Designing a minibinder against a cyclophilin TM1367-like domain-containing protein

The target is a cyclophilin TM1367-like domain-containing protein, or possibly one domain of it.

Target sequence: MRICITFNNNITVPAELNDSETARKIQDALPLAGRVNTWGHEIYFSIPVKAGLEKGATEVMEIGDIAYWPPGHALCLFFGPTPASVDDKPRAASPVNKIGRFEADSHILKQVPDGARVEIKEA

Starting binder: GEEIIRYPYKNEDGEISFSEMPLEDAKKYLIEKFGLEEAENLTKEEVKFYMKSYARLGGIEEYKNPDLLKKKVKEIFKKYKEKNDFYFFQ

Backbone model:
């Protein structure tokens, strides 16, 4: 499913949800809204979706990954190293379900401040 | 004027919310709650890093032990400070 992620009504990031069980729950909950929390080069915020870890859940991420983090019921966007990283690759704080990909240059997401409004809608 | 920091926390429903406090209160909180005596000399961005990392890792089952949480947060702060990655603390 194609989606649009908009920050502070001025930065719009195209993305795609995959066909995982968690992604389908997120799809059914659209539109979503929240307030950005940053943790290194990760954006995360809680959503009204509850899901457990799926088979294949991992902390090892790539730039462009969208994931679901069960401890905070959170949607996560990874665009560079986090405090949990052991190299230059993104790393989640604990295992996450990969639920999609976004397409934006990392420097675009680095402009998104802590506390920014975020909205997610079907494209 | 009094500097304010915004920081995340996990509420009683398990959702990530946020709050605000004066920078000097956040330093006192880090000292009293986590034994981080060096917090008096931290920059605003370093204080935010600690607050954010405690909130993030404190929500994980593995780090329900306060001593493990404190150790891990100090470890990640030291690692990133040694890399001198200014953008990472923003």
């Amino acid at each position: 499913m194609r989606i649009c992620i908009t920050f502070n009504n001025n930065i719009t990031v195209p993305a795609e949800l995959n066909d995982s069980e968690t992604a389908r729950k997120i799809q059914d909950a659209l539109p979503l809204a929240g307030r950005v929390n940053t943790w290194g080069h990760e954006i995360y915020f809680s959503i009204p979706v509850k899901a457990g870890l799926e088979k294949g859940a991992t902390e090892v991420m790539e730039i462009g990954d969208i994931a679901y983090w069960p401890p905070g019921h959170a949607l996560c966007l990874f665009f560079g190293p986090t405090p949990a990283s052991v190299d230059d690759k993104p790393r989640a704080a604990s295992p996450v379900n990969k639920i999609g990909r976004f397409e934006a240059d990392s420097h675009i997401l680095k402009q998104v401040p802590d506390g920014a409004r975020v909205e997610i809608k079907e494209a | 004027g009094e500097e304010i920091i915004r920081y995340p926390y996990k509420n009683e429903d398990g959702e990530i919310s946020f709050s605000e406090m004066p920078l000097e209160d956040a330093k006192k909180y880090l000292i009293e709650k986590f034994g981080l005596e060096e917090a008096e000399n931290l920059t605003k961005e370093e204080v935010k890093f600690y607050m954010k990392s405690y909130a993030r890792l404190g929500g994980i089952e593995e780090y329900k032990n306060p001593d493990l949480l404190k150790k891990k947060v100090k470890e990640i702060f030291k690692k990133y400070k040694e890399k001198n990655d200014f953008y990472f603390f923003q």

Every structure and outcome here is a computed prediction, not a laboratory measurement.

What happens if the binder takes four swaps, Glu15 to Asn, Ser53 to Thr, Leu57 to Tyr and Lys79 to Arg? Glu15 rests on target Ser46, Ser53 and Leu57 meet target Trp39, and Lys79 grazes target Ser85.

Result: Predicted affinity is higher. Asn15 adds a hydrogen bond to target His73, while Tyr57 and Arg79 bond to the target backbone at Ala93 and Ser85, respectively. Any of these may help. This mutant becomes the parent sequence, which is replaced only when a mutant outranks it.

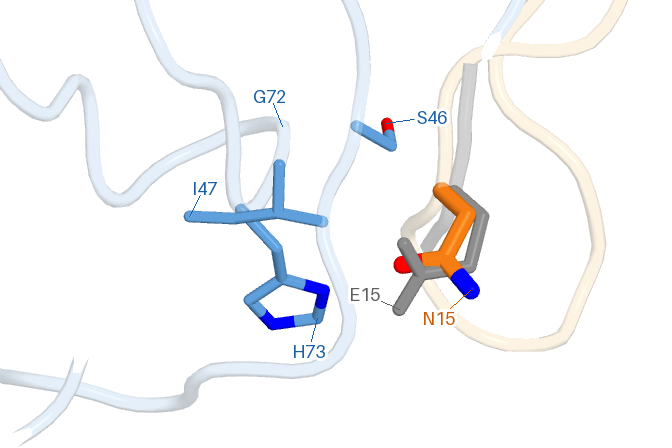
Glu15 to Asn near target Ser46 and His73, with the old side chain gray, the new one orange and target residues blue. Each close-up shows one of several predicted models, with close polar atoms joined by dashes; the text counts only contacts that most of the models share.

How about Ile16 to Val, Gly59 to Met, Asn65 to Asp and Phe88 to Glu? Only Ile16, in the second strand, has steady partners: target Tyr44, Ser46, Trp69 and Gly72.

Result: This mutant is predicted to bind more tightly and becomes the parent sequence. Val16 keeps the backbone hydrogen bond to target Ser46 but leaves target Trp69, which Met59 now reaches. Covering that aromatic ring with a flexible nonpolar chain may help, though no swap is tested alone.

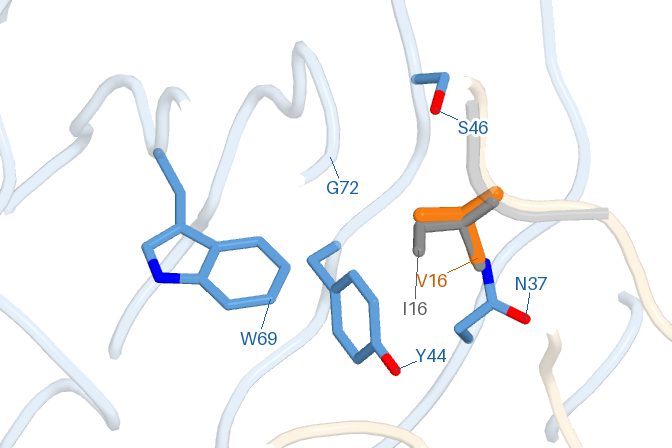
Ile16 to Val, with target Tyr44, Ser46, Trp69 and Gly72.

What follows from Arg6 to Tyr, Lys10 to Ile, Asp13 to Pro and Phe49 to Ala? On the target, Arg6 forms a salt bridge with Asp114, Lys10 bonds to the Pro71 backbone, Asp13 brushes His73, and Phe49 lies against Pro83.

Result: The mutant ranks far worse. Tyr6 still touches target Asp114 but cannot pair with its charge, and the other new residues have no steady partners. Losing polar and nonpolar contacts together probably explains the drop.

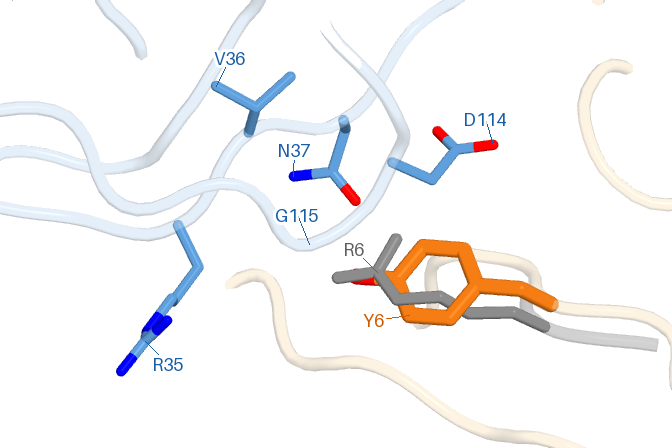
Arg6 to Tyr, with target Arg35, Asp114 and Gly115.

Where do Arg6 to Ile, Gly14 to Tyr, Ile60 to Thr and Arg79 to Ser lead? Arg6 pairs with target Asp114, Gly14 and Arg79 hydrogen-bond to target His73 and Ser85 respectively, and Ile60 covers target Trp69, Ala93 and Ser94.

Result: Predicted affinity is much lower. Ile6 and Thr60 only skim the target, while Tyr14 and Ser79 lose steady contact. The likely cost is loosening several parts of the interface at once.

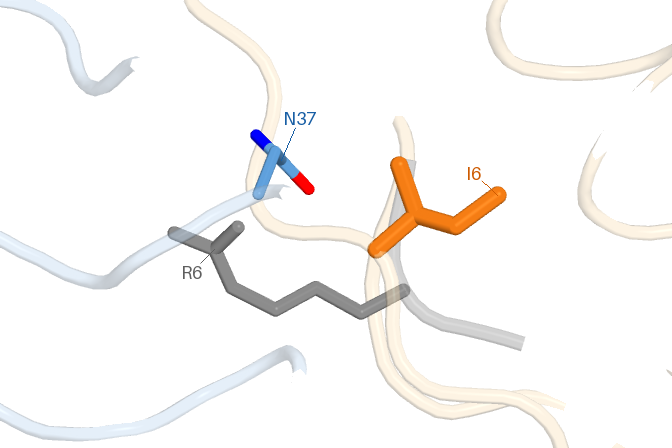
Arg6 to Ile near target Asn37, with the old binder laid onto the new pose.

What would you expect of Phe49 to Asn, Arg56 to Met, Tyr57 to Trp and Phe89 to Leu? Both phenylalanines touch target Pro83. In the third helix, Arg56 lies against target Trp39, Tyr44 and Trp69 and pairs with target Glu42, while Tyr57 meets target Trp39 and Ala93.

Result: Binding is predicted to be far weaker. Met56 keeps the aromatic neighbors without the salt bridge, and Asn49 and Leu89 let go of target Pro83. These losses apparently outweigh the new contacts from Trp57 to target Ala84 and the Ala93 backbone.

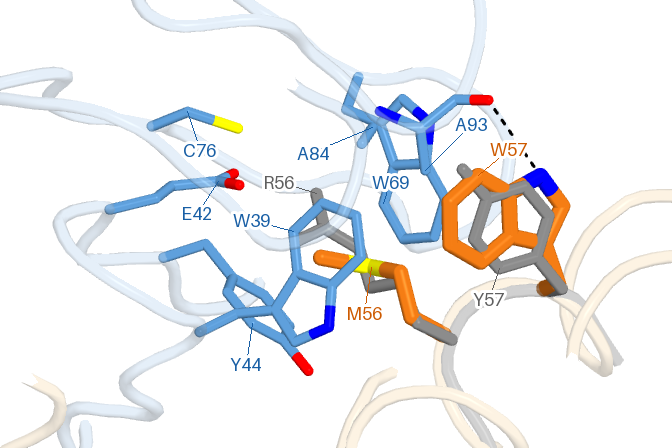
Arg56 to Met and Tyr57 to Trp, with target Trp39, Glu42, Tyr44, Trp69 and Ala93.

What about Arg6 to Asn, Asn15 to Leu, Thr53 to Leu and Tyr57 to Val? Arg6 pairs with target Asp114, Asn15 bonds to target His73, and Thr53 bonds to target Trp39, on which Tyr57 also leans.

Result: The set is predicted to be strongly deleterious. Asn6 and Val57 fall out of contact, probably being too short. Both leucines touch the target, but their side chains cannot replace the lost hydrogen bonds.

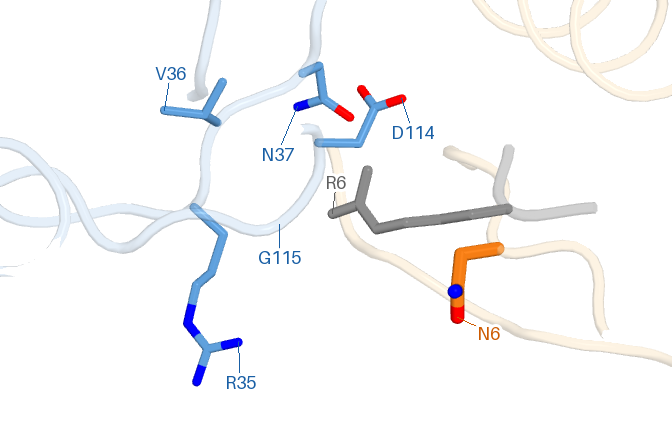
Arg6 to Asn, with target Arg35, Asp114 and Gly115.

How does the binder fare with Phe18 to Ser, Leu36 to Asn, Thr43 to Asn and Ile76 to Ser? Phe18 rests on target Arg35 and Ile76 on target Pro83, while the other two sit in loops without steady target contact.

Result: The change is predicted to be about neutral, so the parent sequence stays. Ser18 only grazes target Asn37, while Ser76 remains on target Pro83 and bonds to its backbone. Neither large side chain seems essential, although gains and losses may cancel.

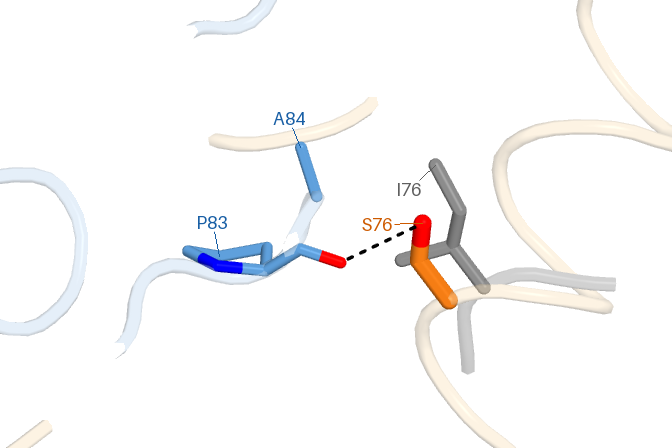
Ile76 to Ser, with target Pro83 and Ala84.

What comes of Pro8 to Leu, Phe49 to Ile, Arg79 to Ile and Phe89 to Val? Pro8 lightly touches target Asn37 and Tyr44, both phenylalanines meet target Pro83, and Arg79 bonds to the target's Ser85 backbone.

Result: This mutant ranks worse. Leu8 settles against target Asn37, Tyr44 and Ser46, and Ile49 holds its contact, but Ile79 loses the hydrogen bond and Val89 disengages. The binder also shifts and loses its bonds to target His73, so the added packing may come at the expense of fit elsewhere.

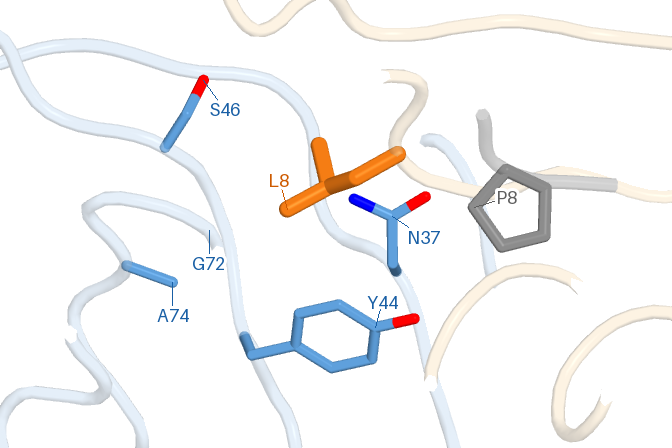
Pro8 to Leu, with target Asn37, Tyr44 and Ser46.

Which way do Arg6 to Asp, Ser17 to Val, Phe18 to Thr and Met59 to Phe move the prediction? On the target, Arg6 pairs with Asp114, Ser17 skims Asn37, Phe18 meets Arg35, and Met59 covers Trp69.

Result: Predicted affinity is lower. Thr18 bonds to target Asn37 and Phe59 extends to target Pro71 and Gly72, but Asp6 and Val17 have no steady partners. The missing salt bridge, along with lost hydrogen bonds from binder Lys10 and Gly14, plausibly outweighs the gains.

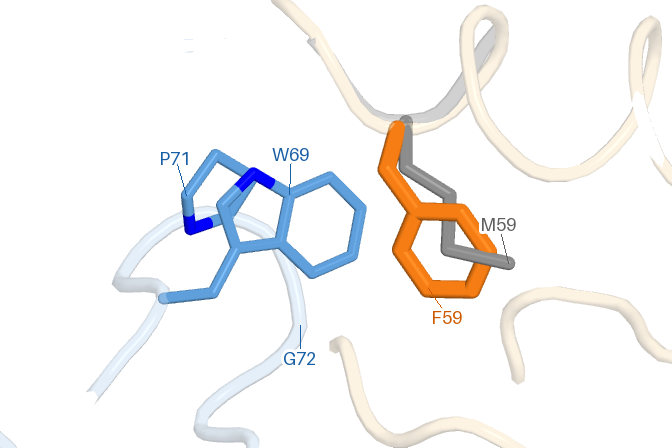
Met59 to Phe, with target Trp69, Pro71 and Gly72.

What if the swaps are Asn15 to Lys, Thr53 to Trp, Met59 to Ala and Gln90 to Glu? Asn15, Thr53 and the Gln90 backbone hydrogen-bond to target His73, Trp39 and Thr38, respectively, and Met59 lies on target Trp69.

Result: The mutant is predicted to bind much more weakly. Lys15, Trp53 and Ala59 still touch the target, but those hydrogen bonds vanish, as does the salt bridge from binder Arg6. Contact alone seems a poor substitute for matched polar groups.

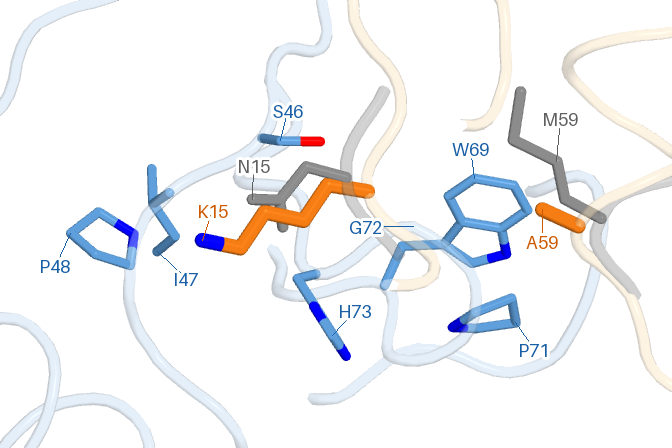
Asn15 to Lys and Met59 to Ala, with target Ser46, Trp69, Pro71 and His73.

How would you rank Val16 to Leu, Lys52 to Arg, Arg56 to Tyr and Tyr80 to Arg? Val16 meets target Tyr44, Ser46 and Gly72, Lys52 engages target Thr38 and Asp114, Arg56 pairs with target Glu42, and Tyr80 rests on target Pro83.

Result: It ranks far worse, although Leu16 packs more widely, Arg52 keeps its salt bridge and Arg80 adds bonds to the target backbone. Tyr56 offers target Glu42 only a neutral hydrogen bond. The lost charge pair is a reasonable suspect, though binder Asn15 and Arg79 lose bonds too.

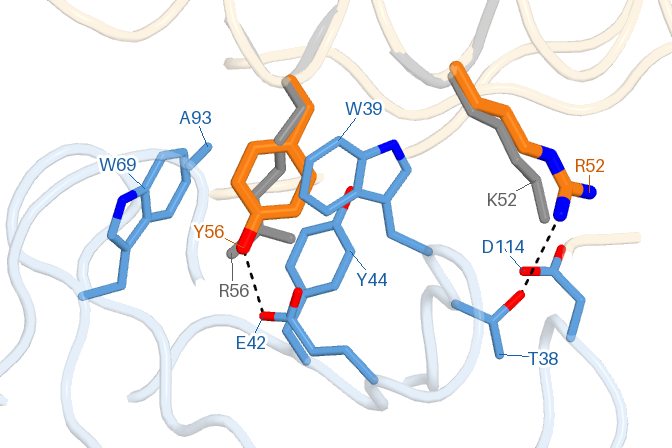
Arg56 to Tyr and Lys52 to Arg, with target Thr38, Trp39, Glu42 and Asp114.

What do Gly14 to Thr, Ser17 to Gly, Phe49 to Leu and Gln90 to Phe do? The backbones of Gly14 and Gln90 bond to target His73 and Thr38 respectively, Ser17 brushes target Asn37, and Phe49 sits on target Pro83.

Result: Weaker binding is predicted. Thr14 gains a bond to target His73 as binder Asn15 loses one, and Gly17 remains marginal. Leu49 scarcely reaches the target and Phe90 detaches, which may account for the decline.

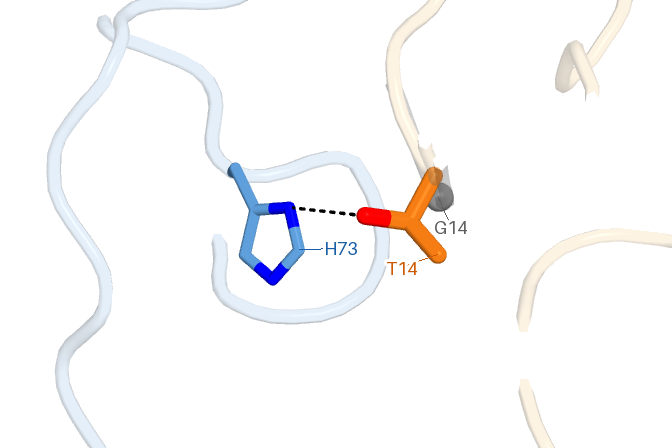
Gly14 to Thr, with target His73.

And what of Val16 to His, Phe18 to Asp, Tyr57 to Phe and Met59 to Leu? Val16 fits against target Tyr44 and Gly72 and bonds to target Ser46. The others lean on target Arg35, Trp39 and Trp69, in that order.

Result: Predicted affinity falls sharply. Phe57 and Leu59 preserve their packing, but Asp18 hardly touches the target, and His16 loses steady contact along with binder Gly14 and Asn15. A polar ring at position 16 may unseat the second strand.

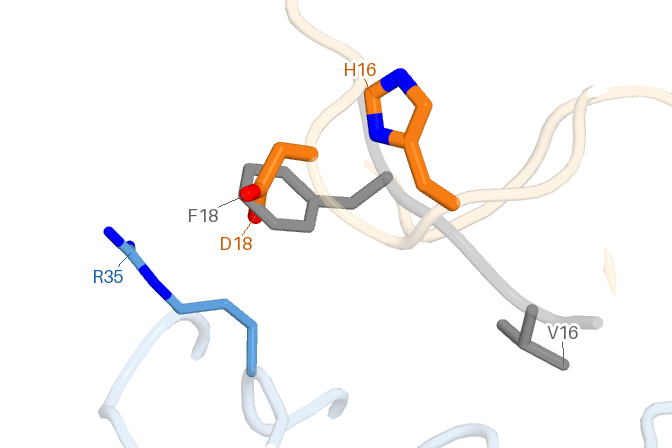
Val16 to His and Phe18 to Asp, with target Arg35 and the old binder laid onto the new pose.

What is the effect of Tyr57 to Trp, Ile76 to Trp, Tyr80 to Phe and Lys83 to Ala? Tyr57 touches target Trp39 and Ala93. In the fourth helix, Ile76 and Tyr80 meet target Pro83, and Lys83 bonds to the target's Val86 backbone.

Result: The combination is predicted to be deleterious. Trp57 trades target Ala93 for Ala84, and Trp76 bonds to the target's Pro83 backbone. Phe80 and Ala83 lose contact, suggesting that the polar tips they lack help hold this helix to the target.

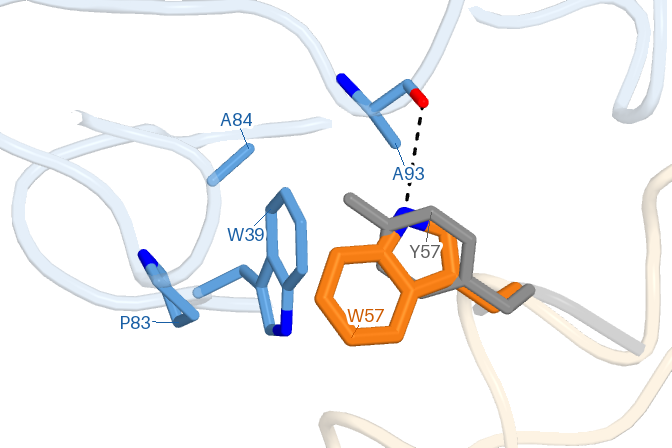
Tyr57 to Trp, with target Trp39, Pro83, Ala84 and Ala93.

Where would you place Arg6 to Glu, Val16 to Ala, Ile60 to Thr and Phe89 to Lys? On the target, Arg6 pairs with Asp114, Val16 meets Tyr44 and Gly72, Ile60 covers Trp69, Ala93 and Ser94, and Phe89 touches Gly40 and Pro83.

Result: The mutant ranks worse. Ala16 stays seated and adds a backbone bond to target Gly72, but Glu6 puts a negative charge beside target Asp114. Thr60 moves to target Pro71 and Lys89 disengages, so repulsion and lost packing may both contribute.

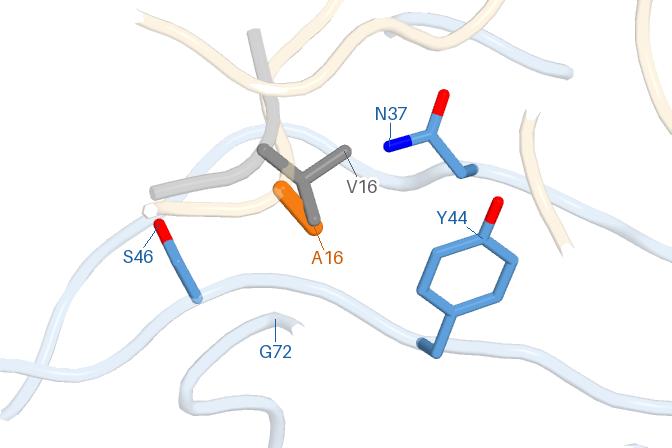
Val16 to Ala, with target Tyr44, Ser46 and Gly72.

What happens with Asp13 to Asn, Gly14 to Tyr, Arg56 to Tyr and Gln90 to Ala? Asp13 grazes target His73, the backbones of Gly14 and Gln90 bond to target His73 and Thr38 respectively, and Arg56 pairs with target Glu42.

Result: Much weaker binding is predicted. Tyr14 keeps the backbone bond, while Asn13 and Ala90 have no steady partners. Tyr56 again turns a salt bridge into a hydrogen bond, strengthening the inference that charge matters here.

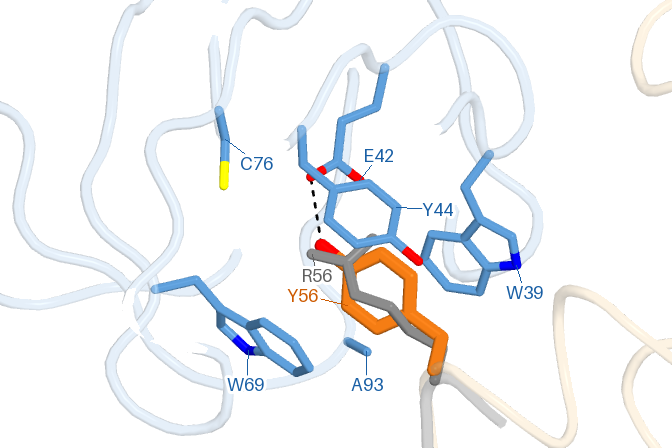
Arg56 to Tyr, with target Trp39, Glu42, Tyr44 and Trp69.

The best design overall is the second mutant, predicted to bind more tightly than the start. It carries Glu15 to Asn, Ile16 to Val, Ser53 to Thr, Leu57 to Tyr, Gly59 to Met, Asn65 to Asp, Lys79 to Arg and Phe88 to Glu.

Final binder: GEEIIRYPYKNEDGNVSFSEMPLEDAKKYLIEKFGLEEAENLTKEEVKFYMKTYARYGMIEEYKDPDLLKKKVKEIFKRYKEKNDFYEFQ

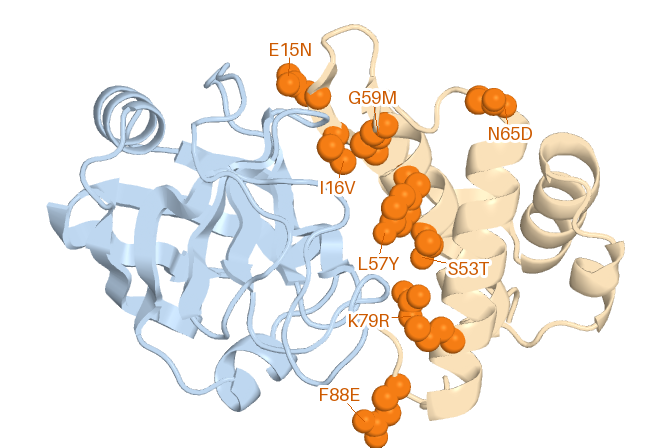
The final complex, target pale blue and binder pale orange, with side chains that differ from the start as orange spheres.

What does this target want from a binder? Since swaps come in groups, each preference is an inference. The predictions favor positive charges facing target Glu42 and Asp114, supplied by binder Arg56, Arg6 and Lys52. Every mutant replacing Arg6 or Arg56 ranks lower. They also favor aromatic or nonpolar side chains at binder positions 57, 59 and 60 over target Trp39, Trp69 and Ala93, and the rings of binder Phe49, Tyr80 and Phe89 around target Pro83.

Elsewhere on the binder, the predictions favor a compact nonpolar residue at 16, small hydrogen-bonding residues at 15 and 53, and long donors at 10, 79 and 83 that reach the target backbone. Positions 18 and 76 appear more forgiving. What they discourage is an acid at 6, a polar ring at 16, a neutral residue at 56, and extra bulk bought at the price of a salt bridge or hydrogen bond.